Designing an antibody Fv against a DUF4262 domain-containing protein

This site on a DUF4262 domain-containing protein from Micromonosporaceae poses a problem of polarity. A few hydrophobic strand residues lie among many carboxylates, beside a loop of mostly polar side chains. A binder has to cover that surface while compensating the groups it takes out of water.

Target sequence: MRGRNWQPTERTGGPIDEVFDNLRQNIPHLLIERLDVTHPSDDDNVYFLGVSPRPDLVQIDTAPHGQPPFIIEADQRIVTDDPLHAATTTRAWLDQLTA

Starting Fv: VH: DVQLQESGPSLVKPSQTLSLTCSVTGDKIRSYSWSWIRKFPGNRLEYMGYVSVKGDISYNPSLKSRISITRDTSKNQYYLDLNSVTTEDTATYYCANLADGYWGQGTLVTVSA VL: DIVLTQSPATLSVTPGNSVSLSCRASQSISNKLHWYQQKSHESPRLLIKAASTRMSGIPSRFSGSGSGTDFTLSINSVETEDFGMYFCQQYYSTNLTFGGGTKLEIK

Backbone model:
Amino acid sequence: MRGRNWQPTERTGGPIDEVFDNLRQNIPHLLIERLDVTHPSDDDNVYFLGVSPRPDLVQIDTAPHGQPPFIIEADQRIVTDDPLHAATTTRAWLDQLTA
Amino acid sequence: DVQLQESGPSLVKPSQTLSLTCSVTGDKIRSYSWSWIRKFPGNRLEYMGYVSVKGDISYNPSLKSRISITRDTSKNQYYLDLNSVTTEDTATYYCANLADGYWGQGTLVTVSA
Amino acid sequence: DIVLTQSPATLSVTPGNSVSLSCRASQSISNKLHWYQQKSHESPRLLIKAASTRMSGIPSRFSGSGSGTDFTLSINSVETEDFGMYFCQQYYSTNLTFGGGTKLEIK
């Protein structure tokens, strides 16, 4: 039940798309996977971000259609409504976890 | 790869709480959903409940009044508590990720006086 | 609850022959069905997810088919390591359920 590759051309229609665009522009070999659900009580508004070969360093949860609030989790957890804050935090944590 | 191991008592007295731990190695548990499944004598499998990737809980309705599933992502563990057990709760208990087919070895728990 | 009825309960087969195992759901579950193998003293092994998708590392002699209420696990040219229990499991409803199993045995 991991995720499936979330391609650069895939869009939720919401602000998370801007977060992903920012991260892809600034992080070589970024991996983004979207949760593939196999339990009907779960939802697939969950993304796993990493840098090859480490595919799952930061998890981002969204509301439906890529809407805030964004829950960003690795060793720490934050909640934010702001796409810029989500992007900068995620990048900082990915940089730290891959140093 | 992902490996699961159940731990806890093998013998529990009626009316007590059965408590089990699932320890996961090879990946972080926050990235998966996790279930508890039990197998009764006679090869009948029963889904008990699960914890989602987002941390949401779902229980088998037949157990809802006496089951609790929790997780601790910092310890890479998740847990089962089953209250008020009877001899009918004697089974082999498995922790599992059902979607990708990761299962623990199973632990036999006997409920008897 | 969604009841999964597996048949036959026991299936005796000579290695080299092919078999089909049936799982019938009490209501439509789309393709939301998994197949498991469980050998003696082992944990269940996921063979097929979503009715027809073979898991990585599962031999090509295993295949799944069906949707709705009628599902089939096929094993072409059964090998000696294939003997054991087979279970279907649905994930269409929040209360996941398993079938009663089919025992595949030699002879």

The structures are computed, as is every judgment that binding rises, falls or holds; nothing is measured. Binder residues carry HC or LC for heavy or light chain, numbered sequentially along each, and unprefixed residues are the target's. Each candidate is built on the baseline, the best design up to that point.

Candidate 1. With HC A99T, in CDR-H3, the Fv is predicted to bind about as tightly as the baseline. The alanine packs against Thr38, and threonine keeps that contact and adds a hydrogen bond. The bond may only repay the cost of desolvating the hydroxyl, and the substitution is not kept.

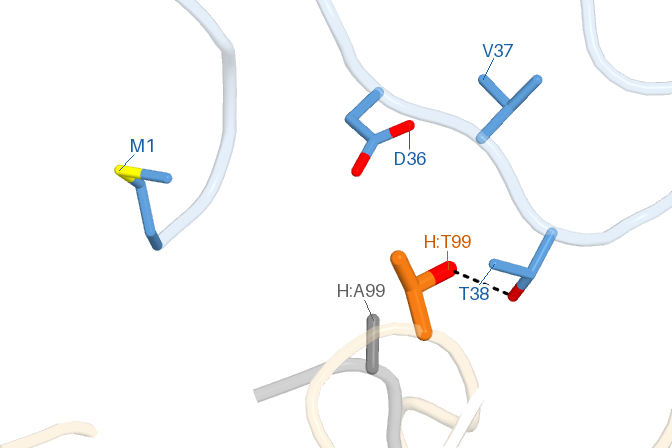
HC A99T near target Met1, Asp36, Val37 and Thr38, with the old side chain gray, the new one orange and target residues blue. Each close-up shows one of several predicted models, with close polar atoms joined by dashes; the description keeps to bonds found in a majority of the models.

Candidate 2. HC S31G, in CDR-H1, outperforms the baseline in the prediction and replaces it. Serine rests on Phe48, whereas glycine hydrogen-bonds through its backbone to Arg2 and Gln59. HC Arg30 gains a salt bridge to Asp56, and HC Asp27 no longer sits near that like charge. The HC Lys28 bridge to Asp75 and HC Asp100 packing on Met1 are lost. Removing the side chain probably lets the loop settle more favorably.

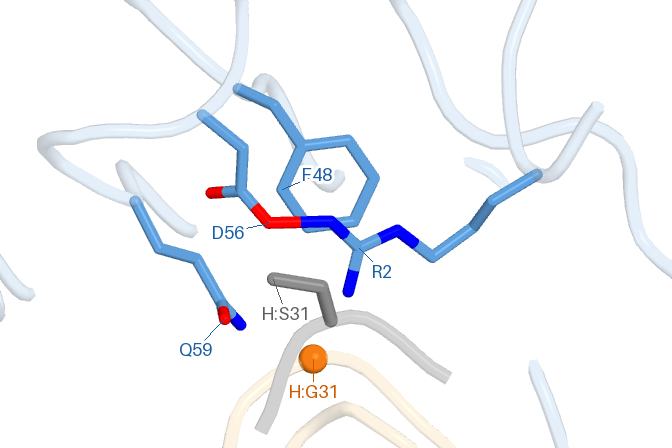
HC S31G with target Arg2, Phe48, Asp56 and Gln59.

Candidate 3. For HC A99D, the computed verdict is neutral. Alanine now only grazes Thr38, while aspartate packs against it and forms a hydrogen bond; HC Tyr50 also gains a bond to Ser41. As with threonine, extra polar contact brings no clear benefit, and the baseline stands.

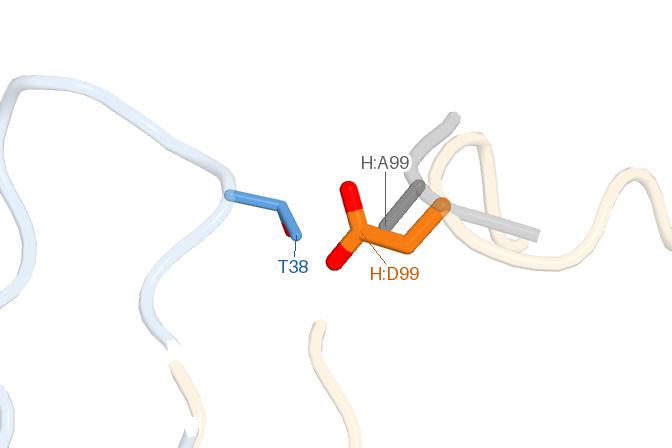
HC A99D beside target Thr38.

Candidate 4. Relative to the baseline, HC G31S/LC Y91L weakens the predicted interaction. Serine packs on Arg2 but loses glycine's backbone bonds. HC Arg30 trades Asp56 for bridges to Asp61 and Glu73, and HC Asp27 again approaches Asp56. In CDR-L3, leucine brushes Thr38 and Pro40 as lightly as tyrosine does. Reversing the earlier gain is the likelier cause, though the two substitutions are not separated.

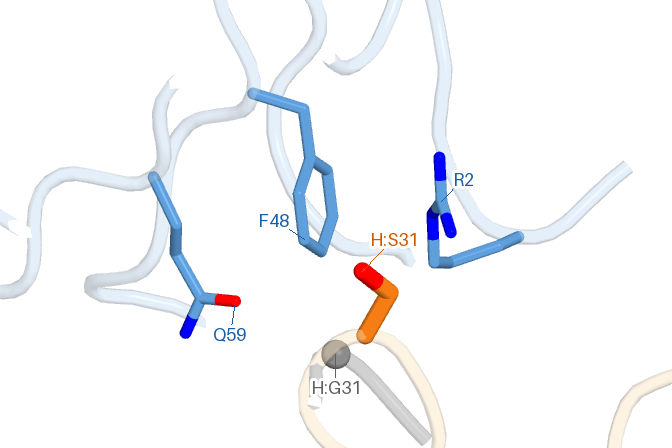
HC G31S with target Arg2, Phe48 and Gln59.

Candidate 5. The HC R30F/G31K variant is expected to be far less able to bind. Phenylalanine packs on Gln59, Glu73 and Ala74 but cannot reproduce arginine's bridge to Asp56. The lysine takes up that bridge and keeps the backbone bond to Arg2, losing the one to Gln59. HC Lys28 regains Asp75, while HC Asp27 is back near Asp56. Supplying the positive charge from next door apparently does not suffice in this pair.

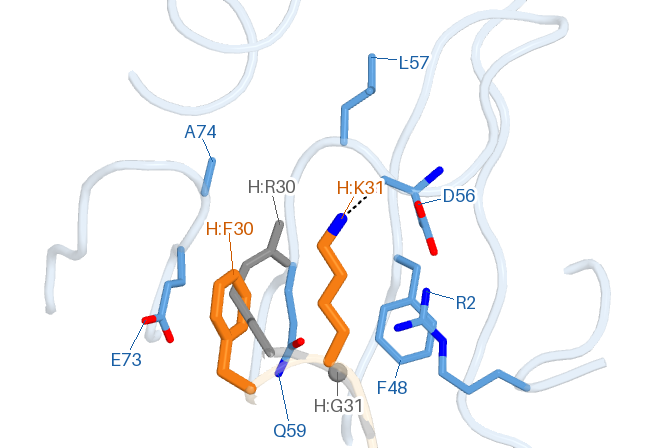
HC R30F/G31K with target Arg2, Phe48, Asp56, Leu57, Gln59, Glu73 and Ala74.

Candidate 6. LC Y91N gives a tighter predicted binder and becomes the baseline. Tyrosine makes only glancing contact with Thr38 and Pro40. Asparagine hydrogen-bonds to the Thr38 backbone and packs on Pro40, suggesting that a short amide suits this loop's exposed main chain better than a bulky ring.

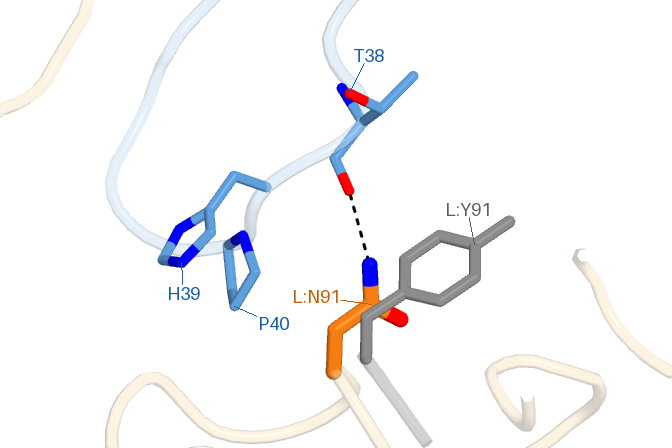
LC Y91N with target Thr38, His39 and Pro40.

Candidate 7. HC R30Y falls far below the baseline in the calculation. Arginine bridges to Asp56 and lies against Glu73; with tyrosine there is no reliable model of the complex. This single substitution shows the arginine's importance, probably as a long cation reaching into an acidic patch.

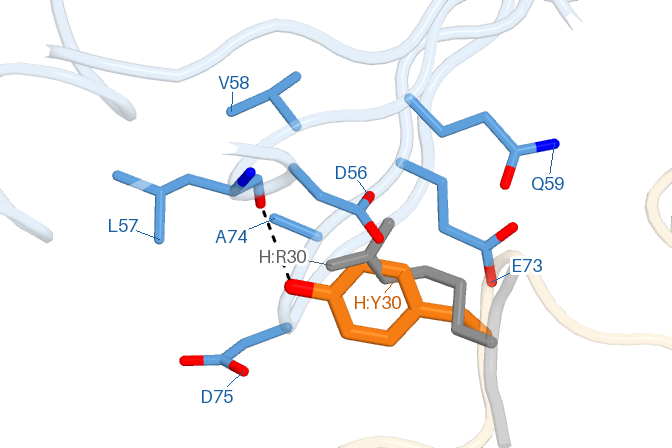
HC R30Y with target Asp56, Leu57, Gln59, Glu73 and Asp75.

Candidate 8. For HC S33D/HC V53S/LC L96N, the prediction is a large loss. The complex cannot be placed with confidence, so only the old contacts guide us. HC Val53, in CDR-H2, packs on Leu35, Asp42, Val46 and Phe48, with backbone bonds to Asp42 and Gln59. HC Ser33 skims Asp42, and LC Leu96 skims His39 and Pro40. Lost hydrophobic cover and a new carboxylate near Asp42 are both plausible causes.

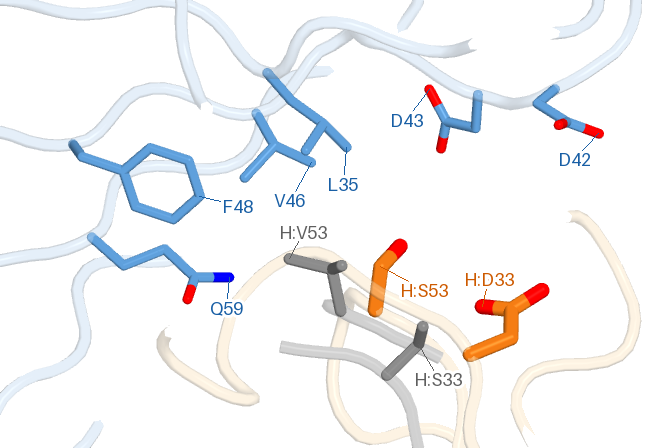
HC V53S/S33D with target Leu35, Asp42, Val46, Phe48 and Gln59.

Candidate 9. HC G31D makes the modelled interaction much weaker. In this baseline, glycine just touches Phe48 and Gln59, and aspartate leaves no dependable binding pose. Taken with serine and lysine, this suggests little room for a side chain, and a negative charge may add to the difficulty.

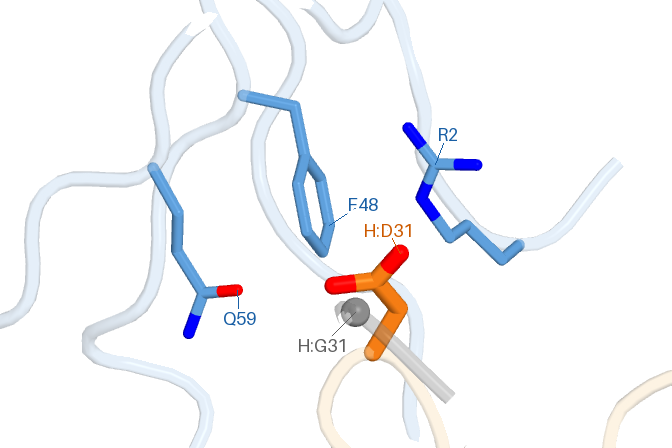
HC G31D with target Arg2, Phe48 and Gln59.

Candidate 10. HC R30L/HC S58L/LC S93Y is predicted to leave the Fv much less able to bind, and its placement is unresolved. The original serines, in CDR-H2 and CDR-L3, only brush Ser41 and Pro40, respectively. Leucine cannot replace the HC Arg30 bridge to Asp56, which is the obvious suspect, although the other substitutions may contribute.

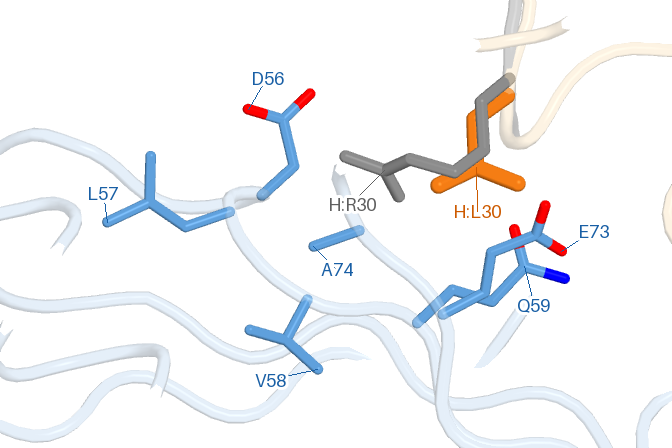
HC R30L with target Asp56, Leu57, Gln59, Glu73 and Ala74.

Candidate 11. HC R30H/LC Y92V yields a far looser computed binder. Histidine packs on Glu73 and Ala74 but, shorter and mostly uncharged, makes no bridge to Asp56. Valine, like tyrosine, scarcely meets Pro40, and HC Ala99 gains packing on Thr38. The pattern again points to the missing arginine, without isolating it.

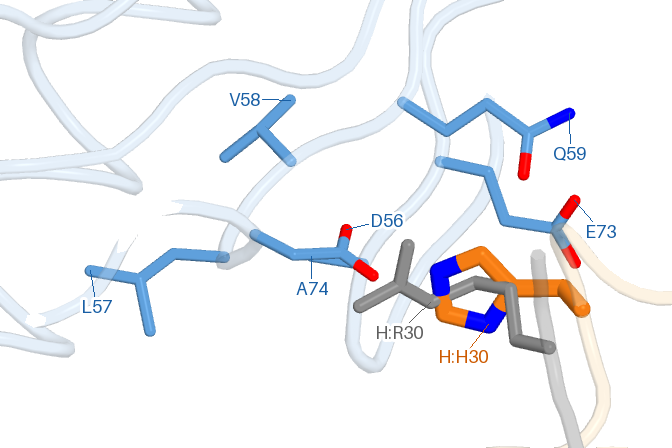
HC R30H with target Asp56, Leu57, Gln59, Glu73 and Ala74.

Candidate 12. HC Y50V/S58Y, both in CDR-H2, surpasses the baseline in the prediction and is carried forward. HC Tyr50 packs on His39 and Ser41 and hydrogen-bonds to Asp42; valine keeps only His39. The new HC Tyr58 packs on Ser41, which serine hardly reaches. Relocating the ring may fit the loop better despite the lost bond, but the credit belongs to the pair.

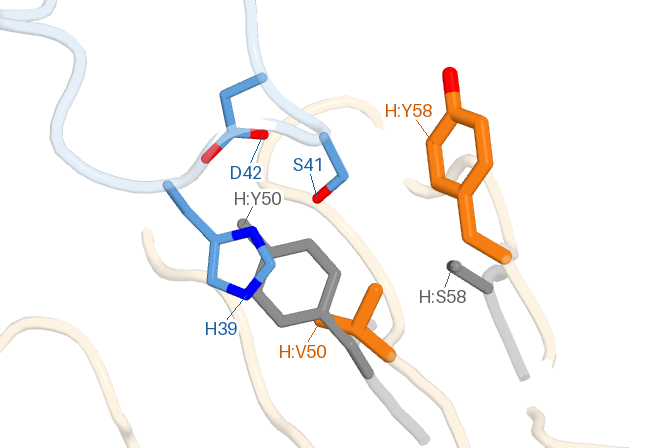
HC Y50V/S58Y with target His39, Ser41 and Asp42.

Candidate 13. For LC S30G, the predicted effect is neutral. Neither residue at this CDR-L1 position makes a persistent contact with the target, so there is little to gain or lose. The serine stays.

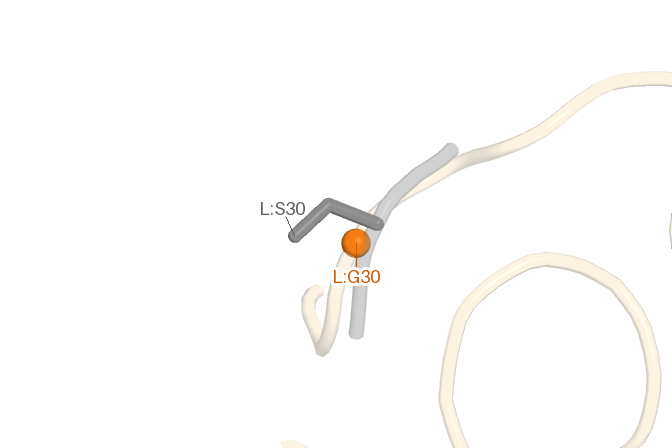
LC S30G, with no target residue close enough to draw.

Candidate 14. HC S33H/L98T/A99D strengthens the computed interaction and becomes the baseline. Histidine keeps serine's packing on His39 but drops its bond to Asp42. Threonine just reaches His39, where leucine has no stable target contact. Aspartate replaces alanine's light touch on Thr38 with packing on Thr38 and His39, hydrogen-bonding to the former and to the latter's backbone. HC Ser52 gains packing on Ser41 and framework HC Thr73 bonds to Glu73, while LC Leu96 loses its packing on Pro40. Since HC A99D alone is neutral in an earlier background, the gain may come from its companions or from the combination.

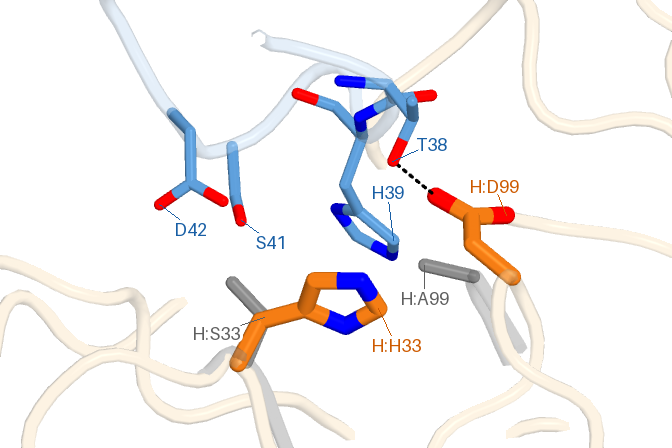
HC S33H/A99D with target Thr38, His39, Ser41 and Asp42.

Candidate 15. The HC Y32V/LC N91F variant is expected to bind far less well. In CDR-H1, tyrosine and valine both make marginal contact with Arg2. Phenylalanine retains asparagine's packing on Pro40 but cannot bond to the Thr38 backbone. That loss fits candidate 6, though it may not explain so large a drop, and the tyrosine could also support its own loop.

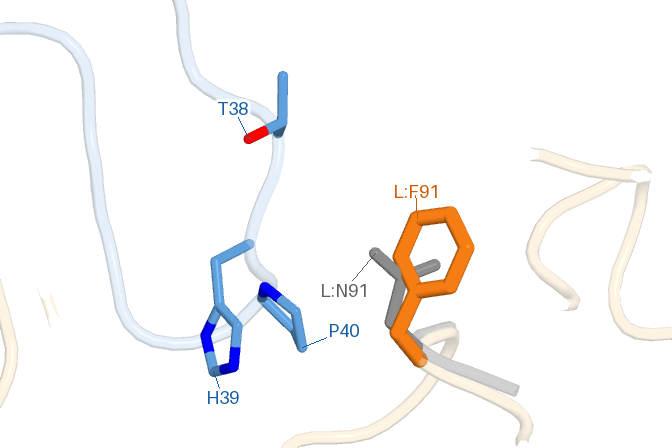
LC N91F with target Thr38, His39 and Pro40.

Candidate 16. HC K54N, in CDR-H2, produces a looser predicted binder. Lysine packs along Asp43, Asn45, Val46 and Asp61, bridges to Asp43 and bonds to the Thr62 backbone. Asparagine manages only faint contact with Gln59 and Asp61. Both reach and charge seem to matter, and the lysine stays.

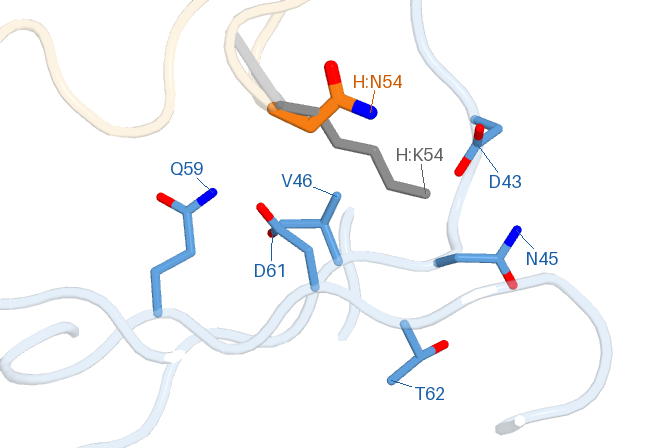
HC K54N with target Asp43, Asn45, Val46, Gln59, Asp61 and Thr62.

Candidate 17. HC S52A, also in CDR-H2, performs like the baseline in the calculation. Both residues pack on Ser41, while packing on His39 passes from HC Asp99 to LC Leu96. The hydroxyl appears dispensable, but removing it brings no advantage, so serine is retained.

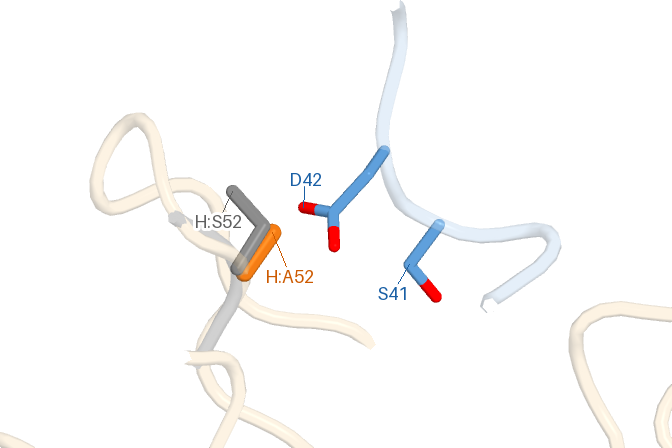
HC S52A with target Ser41 and Asp42.

The best design is candidate 14, carrying HC S31G/S33H/Y50V/S58Y/L98T/A99D and LC Y91N. Its interface is confidently modelled, and it is predicted to bind far better than the starting Fv.

Final Fv: VH: DVQLQESGPSLVKPSQTLSLTCSVTGDKIRGYHWSWIRKFPGNRLEYMGVVSVKGDIYYNPSLKSRISITRDTSKNQYYLDLNSVTTEDTATYYCANTDDGYWGQGTLVTVSA VL: DIVLTQSPATLSVTPGNSVSLSCRASQSISNKLHWYQQKSHESPRLLIKAASTRMSGIPSRFSGSGSGTDFTLSINSVETEDFGMYFCQQNYSTNLTFGGGTKLEIK

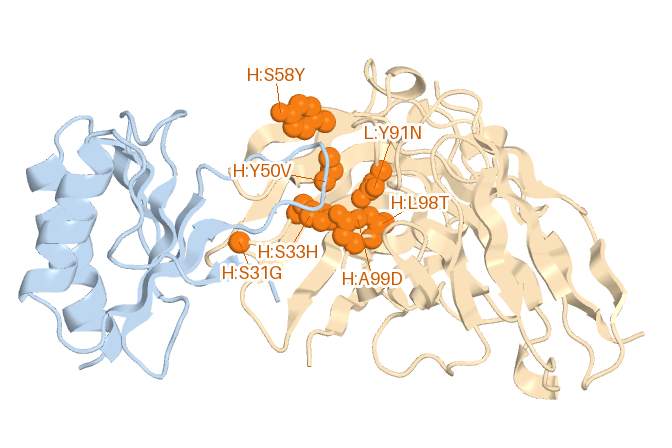
The final complex, with the target pale blue, the binder pale orange and side chains that differ from the start as orange spheres.

The predictions favor long cations facing this target's carboxylates: HC Arg30 for Asp56 and HC Lys54 for Asp43. They favor glycine at HC 31, whose backbone bonds to Gln59. HC Val53 covers Leu35 and Val46 and probably should stay hydrophobic, though it is never changed alone.

Along the Thr38 to Ser41 loop, they favor a short hydrogen-bonding side chain at LC 91. HC Val50 with HC Tyr58 works as a pair on His39 and Ser41, and HC His33, HC Thr98 and HC Asp99 work as a group around Thr38 and His39. HC 52 and LC 30 tolerate the small changes tried. The things to avoid are removing either cation, adding a side chain at HC 31, putting an aromatic ring at LC 91, and assuming that every extra hydrogen bond improves predicted binding.